The target was an IclR-type helix-turn-helix domain-containing protein from Alphaproteobacteria: MRDILRSVLLSTARSGRTLTYAELAKQLALQPPHTIHRAGLLLEDLMRDQEAKAEPQLASFVVSRARAGLPTPGFFMLMRELGLYDGPDMGTEARELVEDERARCAQWI

The starting binder was a nanobody (VHH): QLQLVESGGGLVQAGGSMRLSCAASGTILYIDVGWHRQAPGKQRELVARILRDRIDYDDSVKGRFTISRDNTKNTVYLQMNSLKVEDTAVYYCAAAFGYRREVTVSTYTYWGQGTQVTVSS

Co-folded model of the target and the binder:
């Protein structure tokens, strides 16, 4: 599952687009129940793996429309836990973090 | 791919100063750039690193070395003051695209060719 998630997000990053959590769950072909929640858990697993490997965070391309194209608060909570960010989960600082992370991914790919 | 070129090394008397430069082929604002050194017969070690606003130094150089960045020139600098014979080494610039709270030499995947710094007594 991690390899499939990584492949989906690499493809997303190369296209210059983002995915919602629901779209991600669908592309991963997750079976009910709780597919969006389970997609979130898979993203957290990938985030920990990428941090351990000193890779940029592909999870920055997965967004909530309700948050004007930012990841959920869970993304920012985990970024803080990993020591990668110490700011709020919305506003200018949060948007800059996400845009920077996407730019790091684009250079890395 | 990202390319890194070090310059500024040479011979300097103990107590002197020297500034090393690391020119990058692309933007360095978002990436982790570290200065490393390897003395003869020793393991390569991280000396200083910069990532956005975060700067970390090895204890052996704190107060003497300063890392900085010029984003318009895509260049990272290491200002080395109060140099000691023990600072003699090949100095390498290296980069990584990801973050880690704790960084080691293995964190960095893109490396320059190195520049020799020799401190004479």
């Amino acid at each position: 599952m991690r390899d499939i998630l990584r492949s989906v997000l690499l493809s997303t990053a190369r296209s210059g687009r983002t995915l919602t959590y629901a779209e991600l769950a669908k592309q991963l072909a997750l079976q009910p129940p709780h597919t969006i929640h389970r997609a979130g858990l898979l993203l957290e697993d990938l985030m920990r793996d990428q941090e351990a490997k000193a890779e940029p965070q592909l999870a920055s391309f997965v967004v909530s429309r309700a948050r004007a194209g930012l990841p959920t608060p869970g993304f920012f909570m985990l970024m803080r836990e990993l020591g990668l960010y110490d700011g709020p989960d919305m506003g200018t600082e949060a948007r800059e973090l996400v845009e920077d992370e996407r730019a790091r991914c684009a250079q890395w790919i | 791919q990202l390319q890194l070129v070090e310059s500024g090394g040479g011979l300097v008397q103990a107590g002197g100063s020297m500034r090393l430069s690391c020119a990058a082929s692309g933007t360095i604002l978002y990436i982790d750039v570290g200065w490393h050194r390897q003395a003869p017969g020793k393991q390569r070690e991280l000396v200083a690193r910069i990532l956005r606003d975060r700067i970390d130094y090895d204890d052996s150089v704190k107060g003497r070395f300063t890392i900085s960045r010029d984003n318009t020139k895509n260049t990272v600098y290491l200002q080395m003051n109060s140099l000691k014979v023990e600072d003699t080494a090949v100095y390498y610039c290296a980069a990584a695209f990801g973050y880690r709270r704790e960084v080691t030499v293995s964190t960095y995947t893109y490396w320059g060719q190195g520049t020799q710094v020799t401190v004479s007594s």

The site was largely helical. It included the target's Glu96, Leu97, Asp100, Ala103, Arg104, Gln107 and Trp108, together with Glu51 and the loop residues Ala54, Pro56, Gly83 and Leu84. Nothing was tested at the bench: all structures and binding effects were computed. Residues are numbered sequentially along each chain, not by an antibody scheme. Each trial mutated the best binder so far, called the reference, and was compared with it.

## Trial 1: position 101

Tryptophan in place of Arg101, in CDR3, was predicted to impair binding. Neither the starting design nor this aromatic variant could be placed reliably on the target, so contacts could not explain the difference.

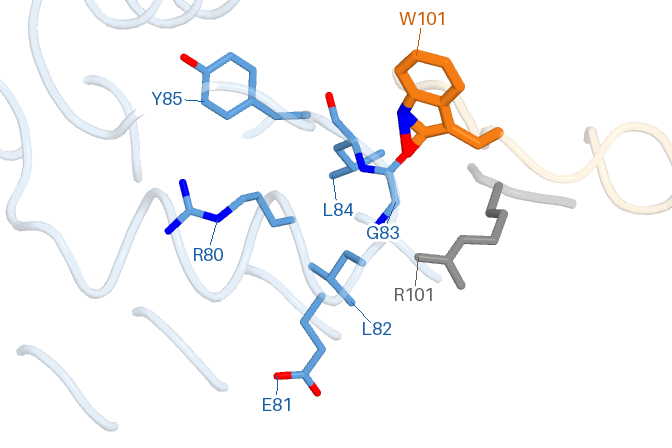
Tryptophan (orange) in place of Arg101 (gray), with target residues Arg80 to Tyr85 in blue. In every panel, a dashed line is a polar contact in that particular model; the text counts only contacts that most of the models share.

## Trial 2: positions 101 and 102

With valine in place of Arg101 and asparagine in place of Glu102, computed binding went up, and this became the reference. The binder now had a well-defined pose. Its Val101 formed a backbone-to-backbone hydrogen bond with target Gly83 and lay against Gly83, Tyr85 and Asp86, while its Asn102 only grazed Gly83. Smaller, uncharged side chains may have let CDR3 settle there, though neither mutation could be credited alone.

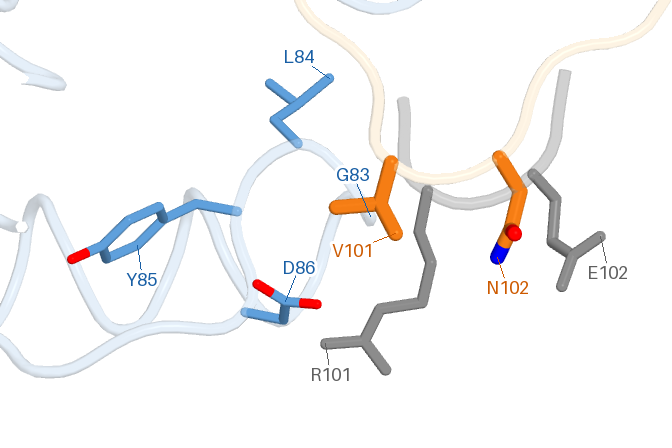
Valine and asparagine in place of Arg101 and Glu102 near target Gly83 to Asp86, with the old binder laid onto the new pose.

## Trial 3: position 97

Glycine in place of Phe97, in CDR3, came out far behind in the prediction. The ring had nestled against target Pro56, Gln107 and Trp108, and without it no reliable pose emerged. Glycine probably left that largely nonpolar patch uncovered and loosened the loop.

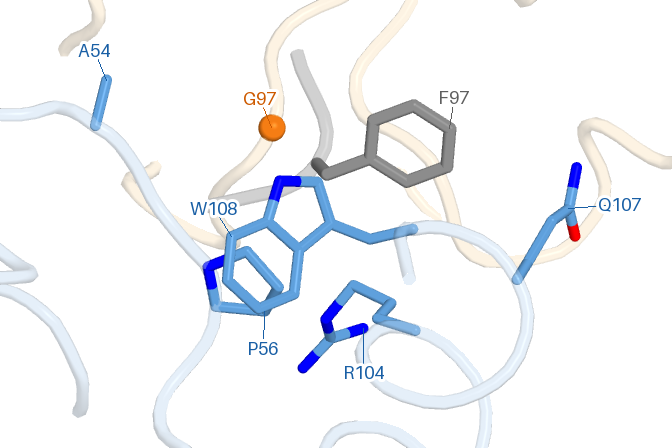
Glycine in place of Phe97, overlaid on the earlier pose near target Pro56, Gln107 and Trp108.

## Trial 4: positions 52 and 97

Histidine in place of Arg52, in CDR2, with glutamine in place of Phe97, was predicted to diminish binding sharply. The arginine had formed a salt bridge with target Asp100, which the shorter, mostly neutral histidine was unlikely to keep. Glutamine offered no ring to set against target Trp108. The pose became uncertain, and either change could have been responsible.

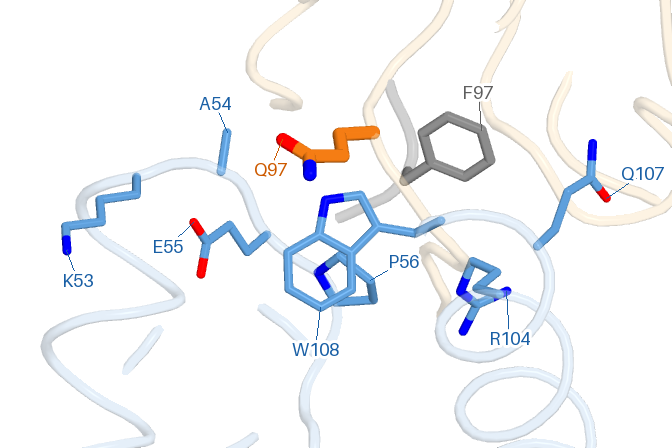
Glutamine in place of Phe97, overlaid on the earlier pose near target Pro56, Gln107 and Trp108.

## Trial 5: positions 97 and 99

Asparagine in place of Phe97 and phenylalanine in place of Tyr99 sent computed binding far down, leaving no dependable pose. The tyrosine had rested on target Leu84, Tyr85, Leu97 and Arg104, and lost only its hydroxyl. Given trial 3, the missing Phe97 ring was the likelier cause.

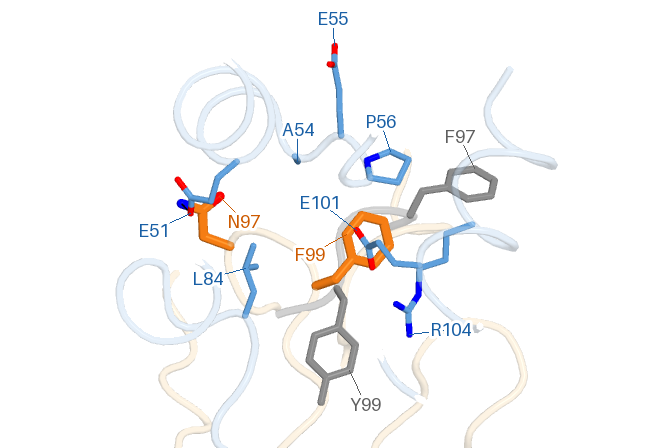
Asparagine and phenylalanine in place of Phe97 and Tyr99, near target Pro56, Leu84 and Arg104.

## Trial 6: position 99

Leucine in place of Tyr99 was predicted to improve binding and was kept. Of the tyrosine's partners on the target, leucine retained Arg104. Reduced contact did not explain the gain, although a smaller aliphatic side chain may have fitted more comfortably.

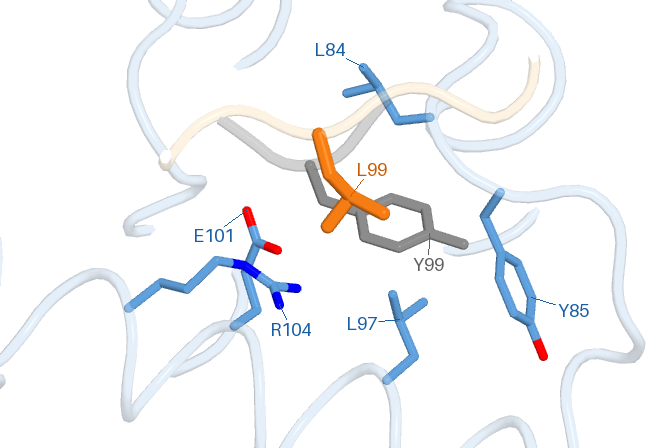
Leucine in place of Tyr99, near target Leu84, Tyr85, Leu97 and Arg104.

## Trial 7: position 30

Proline in place of Tyr30, in CDR1, was predicted to impair binding severely. The tyrosine had lain along target Asp100, Ala103 and Arg104, hydrogen bonding to Gln107 and, through its backbone, to Arg104. With proline, which is shorter and restricts the backbone, the binder had no clear placement.

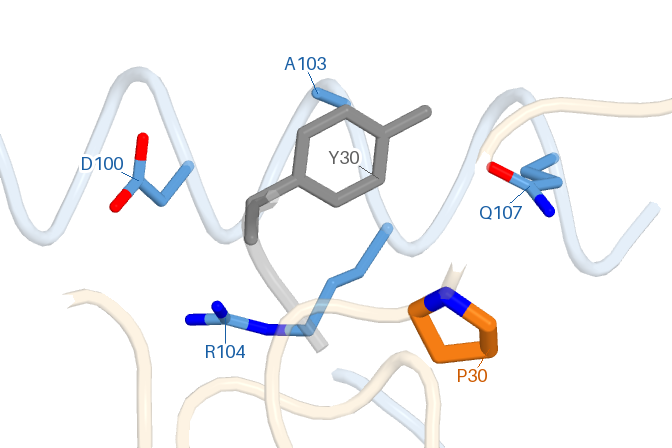
Proline in place of Tyr30, overlaid on the earlier pose near target Asp100, Ala103, Arg104 and Gln107.

## Trial 8: position 107

Aspartate in place of Thr107, in CDR3, came out ahead in the prediction and joined the reference. The threonine had made no consistent contact, and the aspartate merely brushed target Ala54. So light a touch left the gain unexplained.

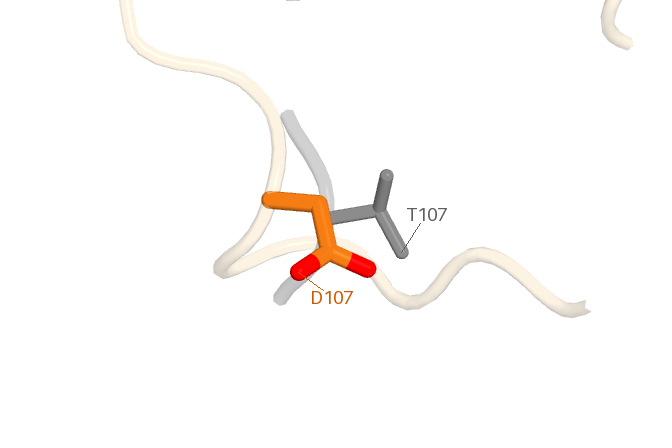
Aspartate in place of Thr107, with no target residue close enough to draw.

## Trial 9: position 30

Proline in place of Tyr30, now in the binder carrying Asp107, again came out far behind in the prediction. The tyrosine had held the same contacts along the target helix, and replacing it once more left the pose unresolved.

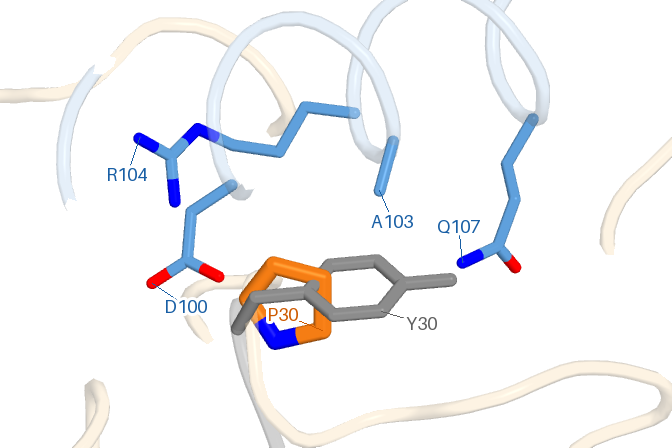
Proline in place of Tyr30, near target Asp100, Ala103, Arg104 and Gln107.

## Trial 10: positions 30 and 53

With proline in place of Tyr30 and glycine in place of Asp53, in CDR2, computed binding went down steeply. The binder shifted, and its proline only skimmed target Gln107. The glycine's backbone hydrogen bonded to target Asp100, whereas the aspartate had lacked a stable partner.

Binder Ile31 gained contact with target Ala103, and binder Asp32 formed a salt bridge with target Arg104. However, binder Arg52 left target Glu96 and its salt bridge with Asp100 for Leu84, and binder Thr27 lost its backbone hydrogen bond to target Gln107. The new contacts apparently did not repay the losses.

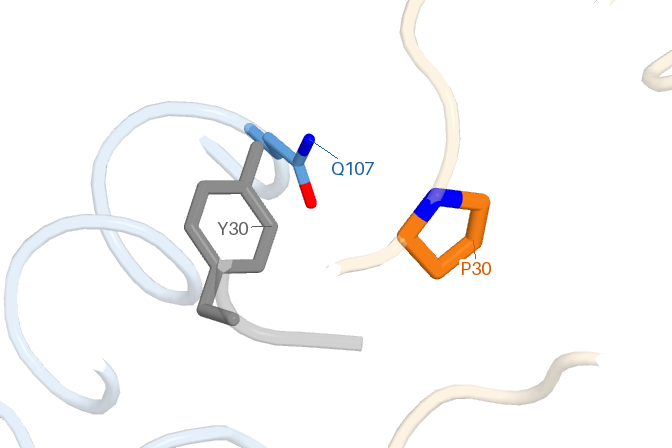
Proline in place of Tyr30 near target Gln107, with the old binder laid onto the new pose.

## Trial 11: positions 29 and 30

Glutamate in place of Leu29, with proline in place of Tyr30, was predicted to boost binding greatly, and both were carried forward. Neither residue at position 29 made lasting contact with the target. The proline sat against target Asp100 and preserved the backbone hydrogen bond to Arg104.

Target Gln107 lost its bond to binder Thr27 but gained a backbone-to-backbone hydrogen bond with framework Leu2, plus packing from Leu2 and Ile31. Packing was lost between binder Phe97 and target Arg104, and between binder Arg100 and target Glu51. Since proline alone had fared poorly, glutamate probably acted indirectly, perhaps by favoring a CDR1 shape that accommodated it.

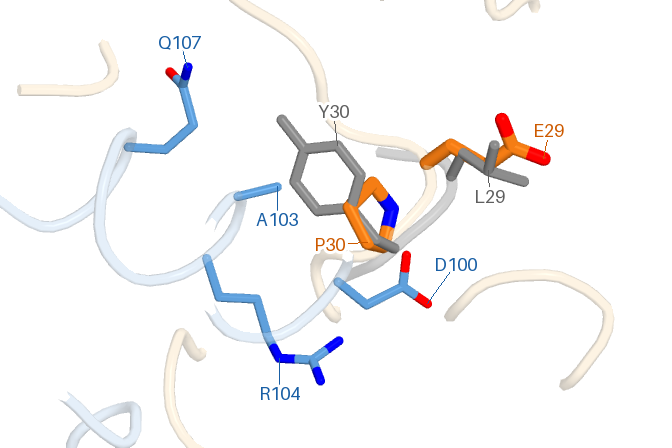
Glutamate and proline in place of Leu29 and Tyr30, near target Asp100, Arg104 and Gln107.

## Trial 12: positions 30 and 101

Tyrosine in place of Pro30 and arginine in place of Val101 were together predicted to diminish binding. Tyrosine recovered its old contacts, and target Gln107 returned to binder Thr27, abandoning Leu2 and Ile31. The arginine touched target Gly83, as valine had, and added hydrogen bonds to the backbone of Glu81 and Leu82. Binder Arg52 also gained a salt bridge with target Glu96, but these polar additions were evidently not enough.

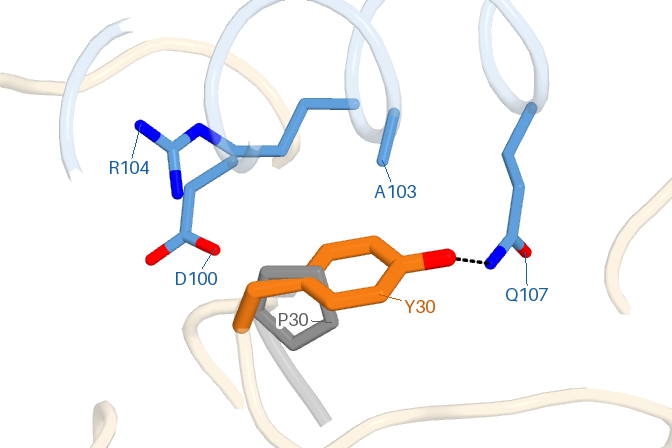
Tyrosine in place of Pro30, near target Asp100, Ala103, Arg104 and Gln107.

## Trial 13: position 30

Tyrosine in place of Pro30, on its own, came out far behind in the prediction. Tyrosine again made broader contacts than proline, binder Thr27 regained target Gln107, and binder Phe97 regained target Arg104. Yet the binder's Leu2 and Ile31 lost their hold on Gln107, which seemed to matter more. Glu29 therefore needed proline for the large gain, and the milder loss in trial 12 suggested that Arg101 had partly compensated there.

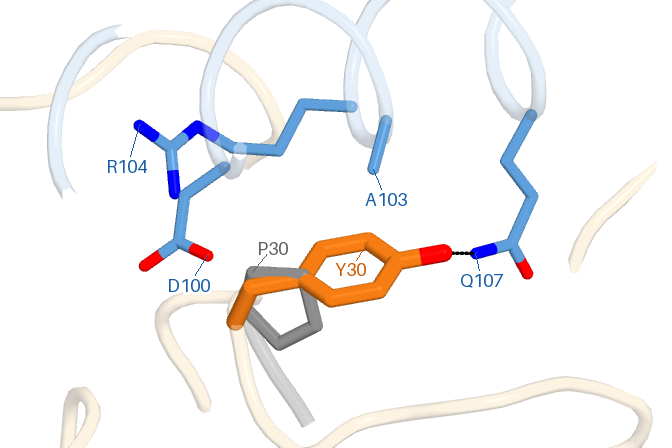
Tyrosine in place of Pro30, beside target Asp100, Ala103, Arg104 and Gln107.

## Trial 14: position 98

Phenylalanine in place of Gly98, in CDR3, was predicted to impair binding heavily. The glycine's backbone had hydrogen bonded to that of target Ala54, whereas the variant had no trustworthy pose. A bulky ring plausibly prevented so close an approach.

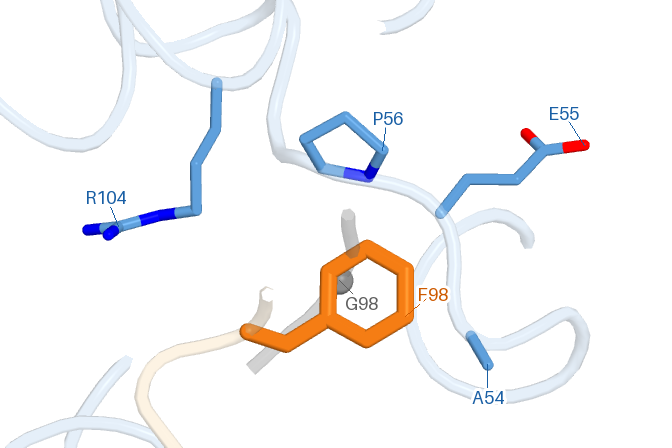
Phenylalanine in place of Gly98, near target Ala54, Glu55, Pro56 and Arg104.

## Trial 15: positions 26 and 31

With histidine in place of Gly26 and arginine in place of Ile31, both in CDR1, computed binding went far down. The glycine had lightly touched target Gln107, and the isoleucine had leaned on Arg104 and Gln107. The variant found no settled position. A positive charge beside target Arg104 may have been repelled, but the mutations were not tested separately.

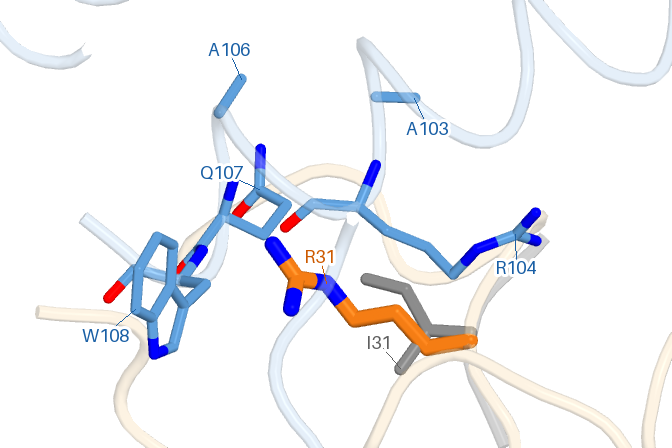
Arginine in place of Ile31, overlaid on the earlier pose near target Arg104, Gln107 and Trp108.

## Trial 16: position 52

Serine in place of Arg52 was predicted to diminish binding greatly, and no reliable pose remained. Short and neutral, serine could not reproduce the salt bridge to target Asp100, which suggested that this charge pair helped anchor the binder.

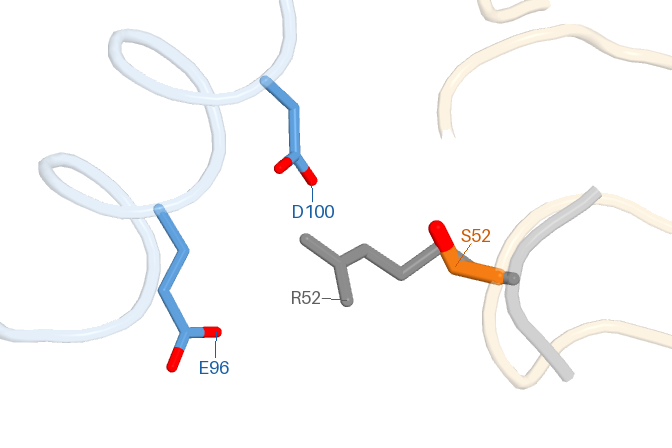
Serine in place of Arg52, near target Glu96 and Asp100.

## What the predictions favored

The best design came from trial 11 and was far ahead of the start in predicted binding. It carried Glu29, Pro30, Leu99, Val101, Asn102 and Asp107: QLQLVESGGGLVQAGGSMRLSCAASGTIEPIDVGWHRQAPGKQRELVARILRDRIDYDDSVKGRFTISRDNTKNTVYLQMNSLKVEDTAVYYCAAAFGLRVNVTVSDYTYWGQGTQVTVSS

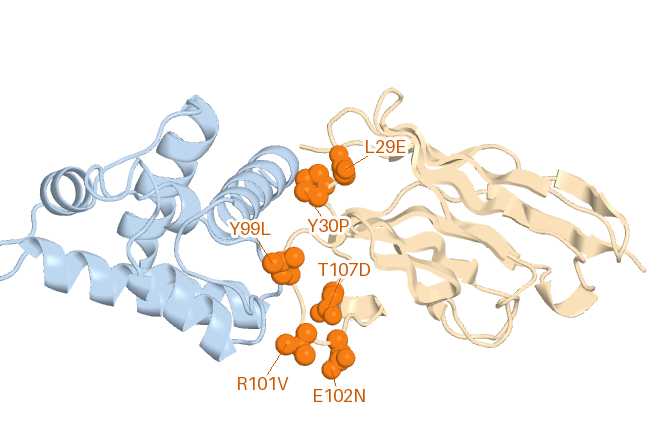
The final complex, with the target pale blue, the binder pale orange and side chains differing from the start as orange spheres.

In CDR3, the predictions favored an aromatic ring at 97 against target Pro56, Gln107 and Trp108, and glycine at 98 for backbone pairing with target Ala54. Compact aliphatic residues served at 99, which in the final model met target Leu84 and Arg104, and at 101, against target Gly83. Binder Arg100, never varied, formed a salt bridge with target Glu51, and both it and binder Asp107 rested on target Ala54.

Along the target helix, the predictions favored binder Arg52 opposite Asp100, and the binder's nonpolar Leu2 and Ile31 around Gln107, an arrangement seen when Glu29 accompanied Pro30. They disfavored removing the ring at 97, adding bulk at 98, losing the long, positive side chain at 52, and introducing proline at 30 without glutamate beside it.